# Substitutions in a minibinder against a MarR family regulator

The target is a DNA-binding MarR family transcriptional regulator from Eubacteriales.

Target sequence: MAKREKLIEFDTLLQELFKSNNCQLKELLHDLVTPTQFFLLKLIATKESCKAADIAHILDISPSAATTILDRLCKNGWVERDRSDKDRRIVWLKVTESGKTLLSDIEAKRFKLLVSQFDNITAEEIERTCEVFKKILKRR

Starting binder sequence: QTIRERLEEIAATLERQAARVVRELILRDLAGDESEDAEAAMARNEESSDTLLNLMGAVEFLKRIADEERAANQ

All structures and outcomes described here were predicted by computer, and none was measured.

## 1. A19G/R23F/S49N/E68D

In the starting design, the first baseline, binder R23 packed against target L59, D60 and I61, making a salt bridge and a backbone hydrogen bond with D60. Binder A19 grazed target F39, I58 and L59, S49 rested on target P35, and E68 had no steady partner.

Predicted affinity fell sharply, and no reliable binding mode emerged. Phenylalanine cannot pair with aspartate and glycine tends to weaken helices, so either may have contributed.

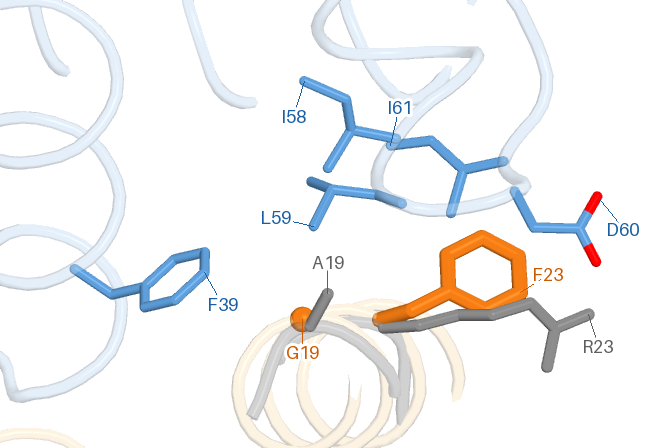
R23F and A19G overlaid on the earlier pose near target F39 and I58 to I61, with old side chains gray, new ones orange and target residues blue. Only one of the repeated predictions is pictured each time, with dashes for its possible hydrogen bonds; some don't hold up in repeat predictions, and the text doesn't count them.

## 2. L27M/L53Q/I65M/E68D

Binder L53 lay against target L25, K26 and P35. Binder L27 and I65 brushed target I61 and L137, respectively, while E68 was free.

The design scored below the baseline. Q53 lost target L25, and binder R23 lost its salt bridge. A polar amide probably suited this greasy patch poorly.

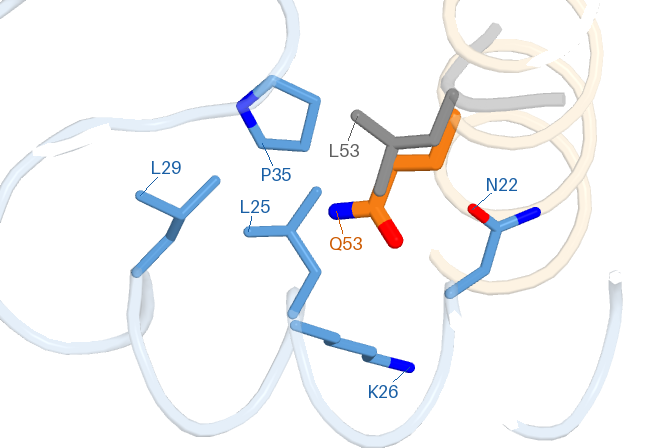
L53Q beside target L25, K26 and P35.

## 3. I26T/L52G/L53Y/F61W

Binder I26 packed on target T36, I61 and I69, L52 on target P35 and F39, and L53 on its patch around target L25. Binder F61 made no lasting contact.

The set was predicted to be strongly deleterious, leaving no dependable pose. Shrinking two nonpolar contacts while enlarging a third plausibly spoiled the fit.

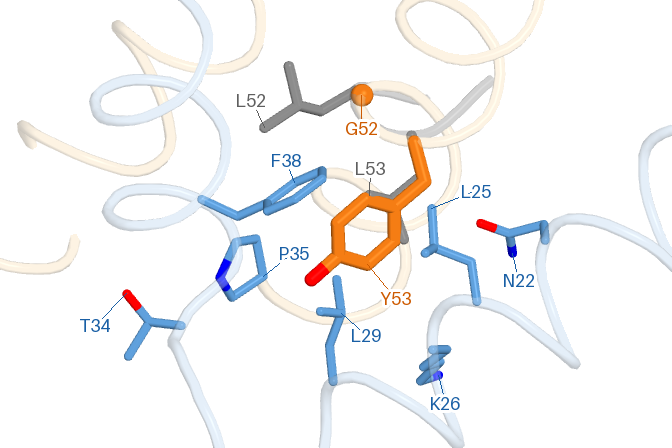
L53Y and L52G near target L25, K26, P35 and F38.

## 4. R23Y

This substitution changed only the helix 1 arginine that paired with target D60.

Predicted affinity dropped steeply, and the binder could not be placed with confidence. Tyrosine offers bulk and a hydrogen-bond donor but no positive charge, suggesting that the ion pair mattered.

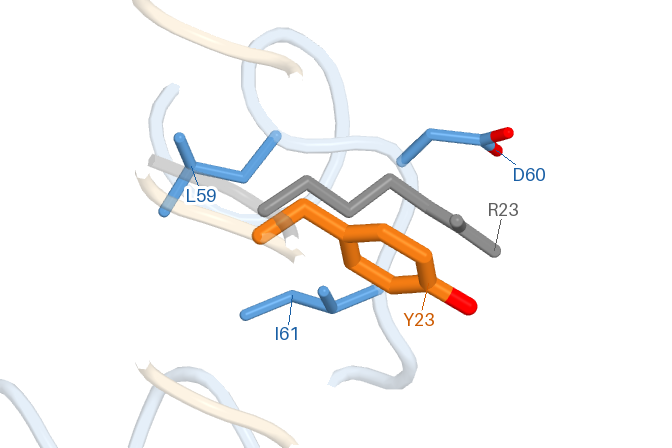
R23Y beside target L59, D60 and I61.

## 5. L7A/A18S/L27Y/E60I

Binder L7 contacted target L137, A18 met target F39, L27 skimmed target I61, and E60 formed a salt bridge with target K42.

The combination was predicted to be neutral, so the baseline stayed. Y27 packed on target I61 and A65 and hydrogen-bonded to the S62 backbone, and S18 kept its contact. These gains may have offset the lost L7 packing and E60 salt bridge.

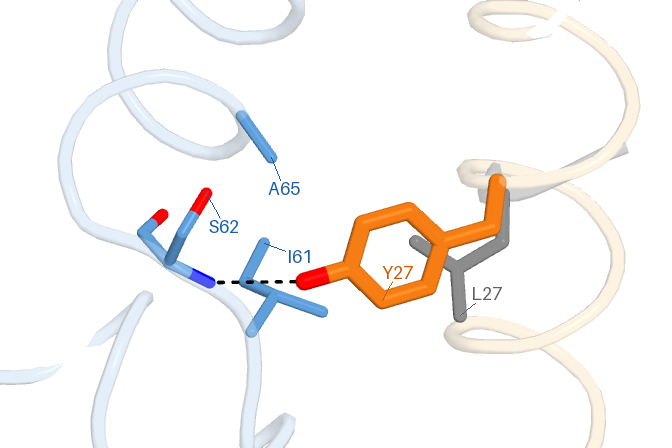
L27Y with target I61, S62 and A65.

## 6. M56V

Binder M56, on helix 2, lay against the rings of target F38 and F39.

The substitution was predicted to destabilize the complex. Valine only grazed both rings, probably because its short, branched side chain lacks methionine's reach.

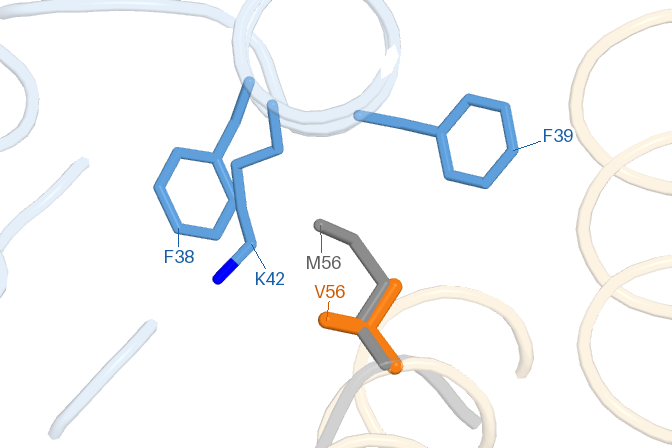
M56V near target F38, F39 and K42.

## 7. R23N/D29K/L62A/I65V

Binder R23 and D29 formed salt bridges with target D60 and R72, respectively. Binder L62 was unengaged, and I65 lightly touched target L137.

The design scored far below the baseline. N23 hydrogen-bonded to the backbone of target L59 and D60 but formed no ion pair, and K29 put a positive charge beside target R72. Losing both bridges likely outweighed new packing by V65 on target L137.

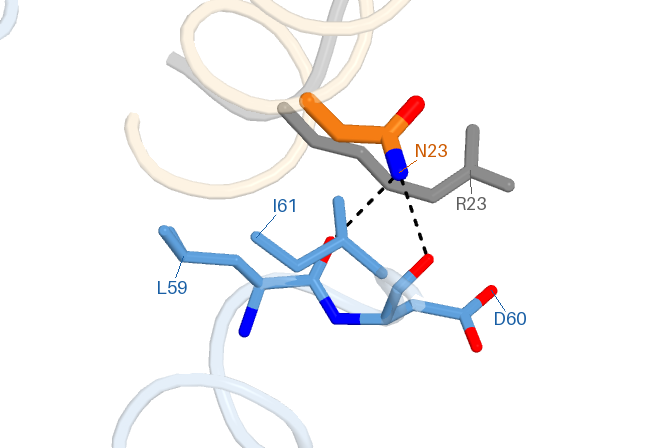
R23N beside target L59, D60 and I61.

## 8. A18I/R23W/L27V/S49Y

Binder A18 sat on target F39 and S49 on target P35, while R23 and, marginally, L27 met the target loop around I61.

The design was predicted to bind much more weakly and had no credible pose. Replacing R23 could have been enough, although crowding at binder positions 18 and 49 was also possible.

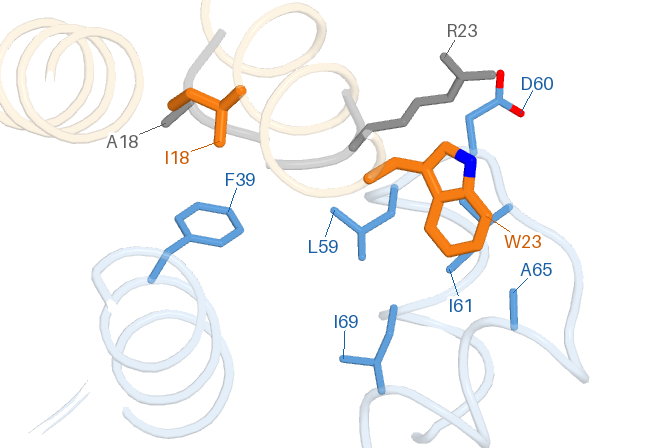
R23W and A18I near target F39, L59, D60 and I61.

## 9. R23D

Here the charge of binder R23, the partner of target D60, was reversed.

Predicted affinity fell heavily, with no settled pose. Aspartate would be expected to repel target D60 and is too short to reproduce arginine's packing.

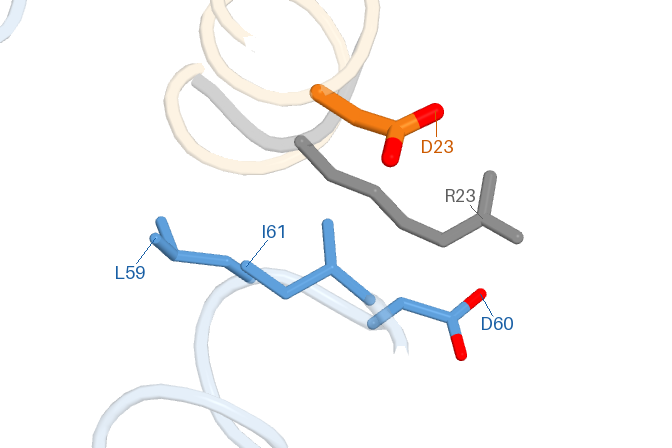
R23D beside target L59, D60 and I61.

## 10. L7F/L27M/E46K/N54H

Binder E46 was paired with target K26, and L7 packed on target L137. Binder L27 faintly touched target I61, as N54 did target F18 and N22.

The set was predicted to destabilize the complex greatly. The pose shifted, K46 sat near target K26, F7 lost contact, and binder R23's salt bridge broke. Repulsion between the lysines may have helped displace the binder.

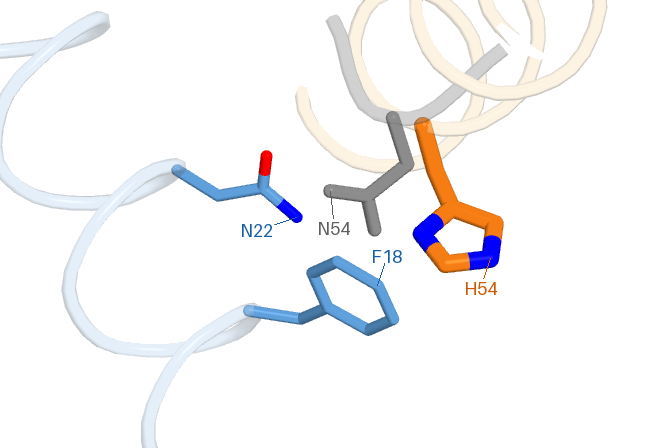
N54H near target F18 and N22.

## 11. G57Q

Binder G57, on helix 2, had no side chain and only fleeting contact with target R110.

Predicted affinity rose, and this design became the baseline. Q57 packed on target N21 and L25, and binder E60 gained a salt bridge with target R110. Glutamine probably filled empty space, and may also have steadied the helix.

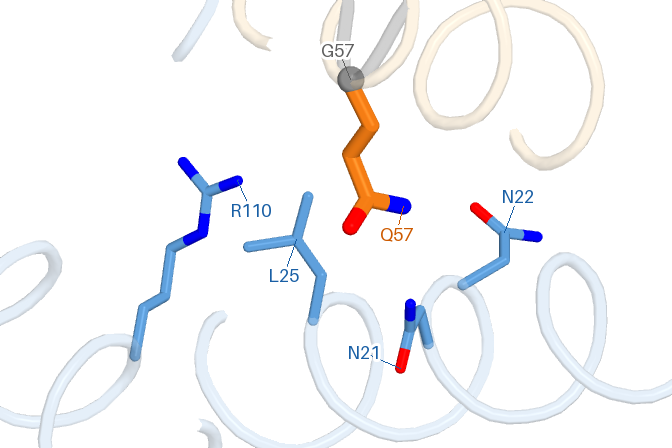
G57Q among target N21, N22, L25 and R110.

## 12. L7H/R23L/S49N/Q57L

Binder L7 touched target L137, R23 held target D60, S49 met target P35, and Q57 lay on target N21 and L25.

The design scored far below the baseline. L57 packed on target N22 and L25, but H7 disengaged and L23 kept only target I61. Binder L30 also left target A65 and T68, suggesting that this end loosened without the arginine.

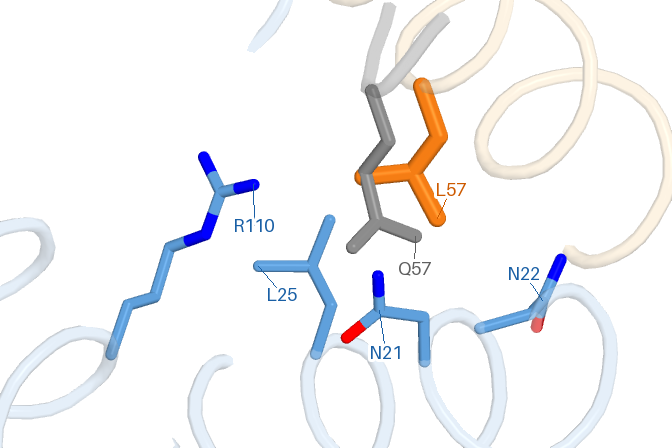
Q57L among target N21, N22, L25 and R110.

## 13. A19G/D50V/L53A/L62F

Binder D50 formed a salt bridge with target K26, and L53 nestled among target L25, K26, L29 and P35. Binder A19 had light contacts around target I58, and L62 with target L137.

The combination was predicted to be highly deleterious, and no convincing complex formed. Removing an ion pair and its neighboring nonpolar contact probably undermined helix 2's hold.

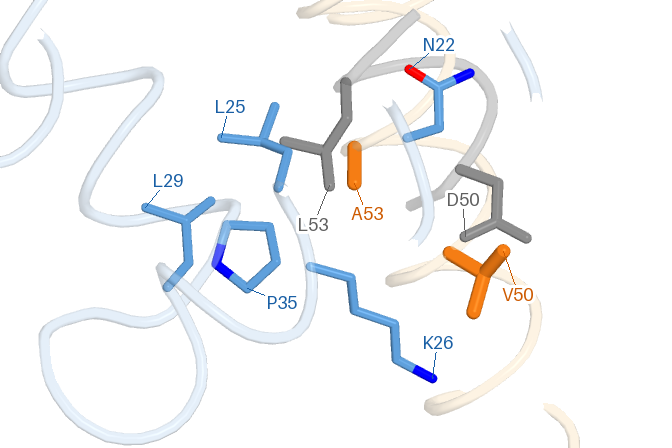
L53A and D50V near target L25, K26, L29 and P35.

## 14. R23F/S49L/F61L/I65E

Binder R23 engaged target D60, S49 touched target P35, and F61 now packed on target F133. Binder I65 had no steady partner.

The design was predicted to bind far more weakly, its placement uncertain. This matched the earlier R23 replacements, leaving the other substitutions hard to judge.

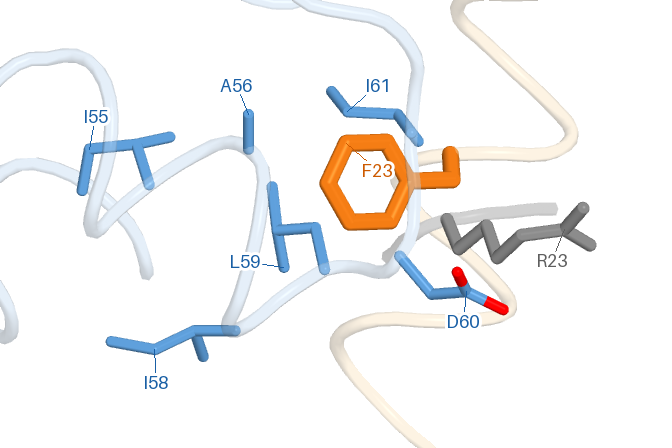
R23F overlaid on the earlier pose near target I58, L59, D60 and I61.

## 15. I3E

Binder I3, near the start of helix 1, packed against target K138.

The substitution was predicted to be neutral and was not kept. E3 found no stable partner despite the nearby lysine, while binder I65 gained contact with target L137. The original contact seemed dispensable.

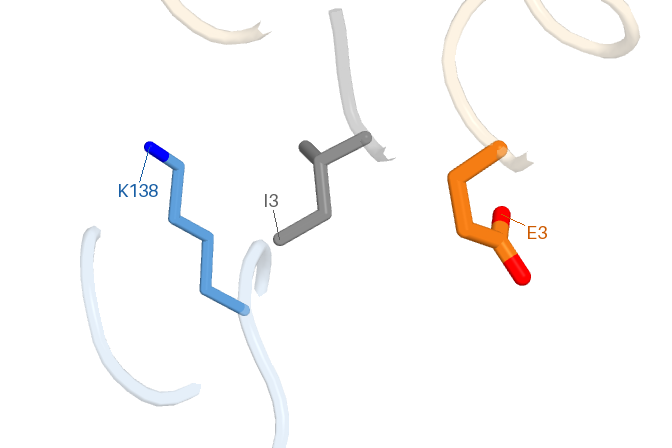
I3E near target K138.

## 16. I3E/L7Y/S49Q/I65L

Binder I3 and L7 rested on target K138 and L137, respectively. Binder S49 met target P35, and I65 lacked a consistent contact.

The set was predicted to be beneficial, and all four substitutions entered the baseline. L65 packed on target L137, Q49 stayed on target P35, and binder N54 gained a backbone hydrogen bond with target N22. E3 and Y7 made only glancing contacts. Since I3E alone had been neutral, the gain probably involved the other three.

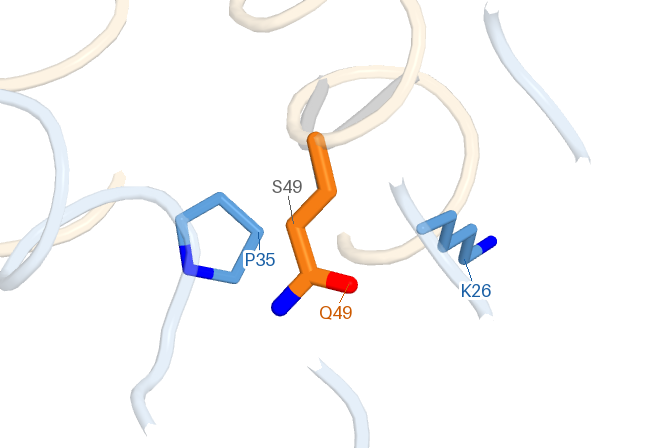
S49Q near target K26 and P35.

## 17. E47R

Binder E47, on helix 2, had no regular contact with the target.

The design scored about level with the baseline, which was retained. R47 was equally unengaged, probably explaining the tolerance for charge reversal, although binder N54 lost its contacts with target N22.

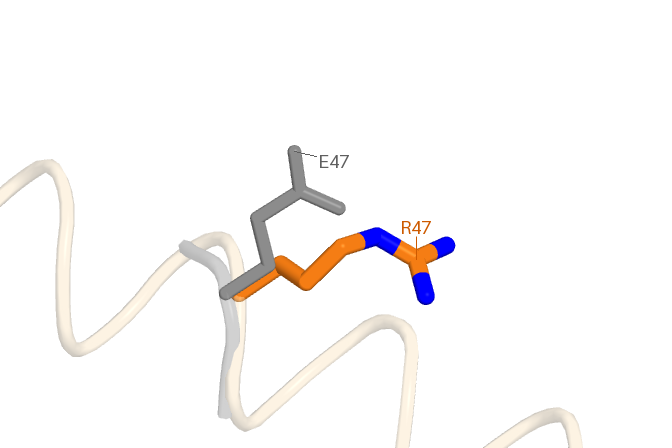
E47R, with no target residue close enough to draw.

## 18. E3V/E46Q/Q49R/L65M

Binder E3 and E46 were just within reach of target K138 and K26, respectively. Binder Q49 packed on target P35, and L65 on target L137.

Predicted affinity fell. Q46 packed on target K26 and R49 on target P35, while V3 lost contact and M65 loosened. Removing an acid and adding a base near that lysine may have been unfavorable.

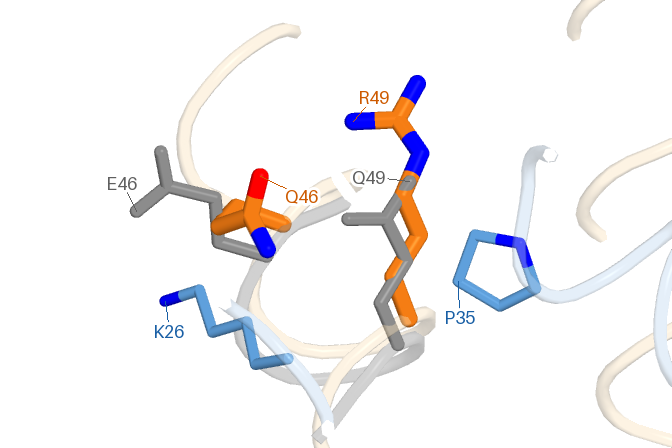
Q49R and E46Q near target K26 and P35.

## 19. R4A/E15L/E24D/N54L

Binder R4, E15 and E24 had no steady target partners. Binder N54 packed on target N22 and shared a backbone hydrogen bond with it.

The set was predicted to stabilize the complex and became the baseline. L15 packed on target F39, L54 kept the backbone bond, and binder D50 gained another with target N22. A4 and D24 made no lasting contacts. Extra nonpolar cover for target F39 was a plausible cause, though it was not tested alone.

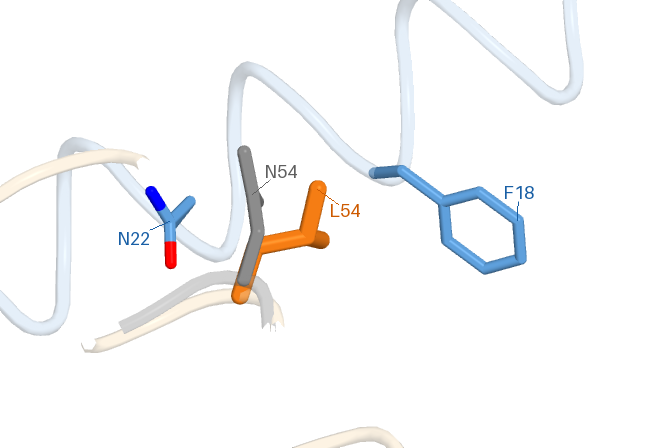
N54L near target F18 and N22.

## The resulting binder

Design 19 was the best overall, carrying I3E/R4A/L7Y/E15L/E24D/S49Q/N54L/G57Q/I65L. It was predicted to bind much more tightly than the starting design, with a confidently modelled interface.

Final binder sequence: QTEAERYEEIAATLLRQAARVVRDLILRDLAGDESEDAEAAMARNEESQDTLLLLMQAVEFLKRLADEERAANQ

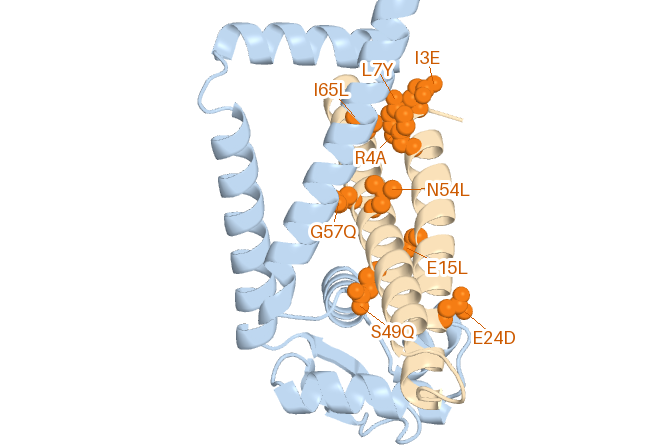
The final complex, with the target pale blue, the binder pale orange and side chains that differ from the start as orange spheres.

## What the predictions favor

Above all, the predictions favor arginine at binder position 23, facing target D60. Every design replacing it fared much worse, including two single substitutions. They also favor acids at binder positions 29, opposite target R72, and 46 and 50, opposite target K26, though these were only changed in groups.

The nonpolar surface around target F38, F39 and P35 was covered by binder L15, A18, V22, L52 and M56, with length apparently important at 56. Binder L53 covered target L25 and L29, while I26 and L30 lay along the target helix spanning A65 to I69. Glutamine at binder position 57, reaching target N22 and L25, was the only substitution predicted to help on its own. Binder positions 3 and 47 tolerated a change of charge.

The predictions argue against losing R23, placing positive side chains near target K26 or R72, shortening M56, and making the central leucines smaller or more polar.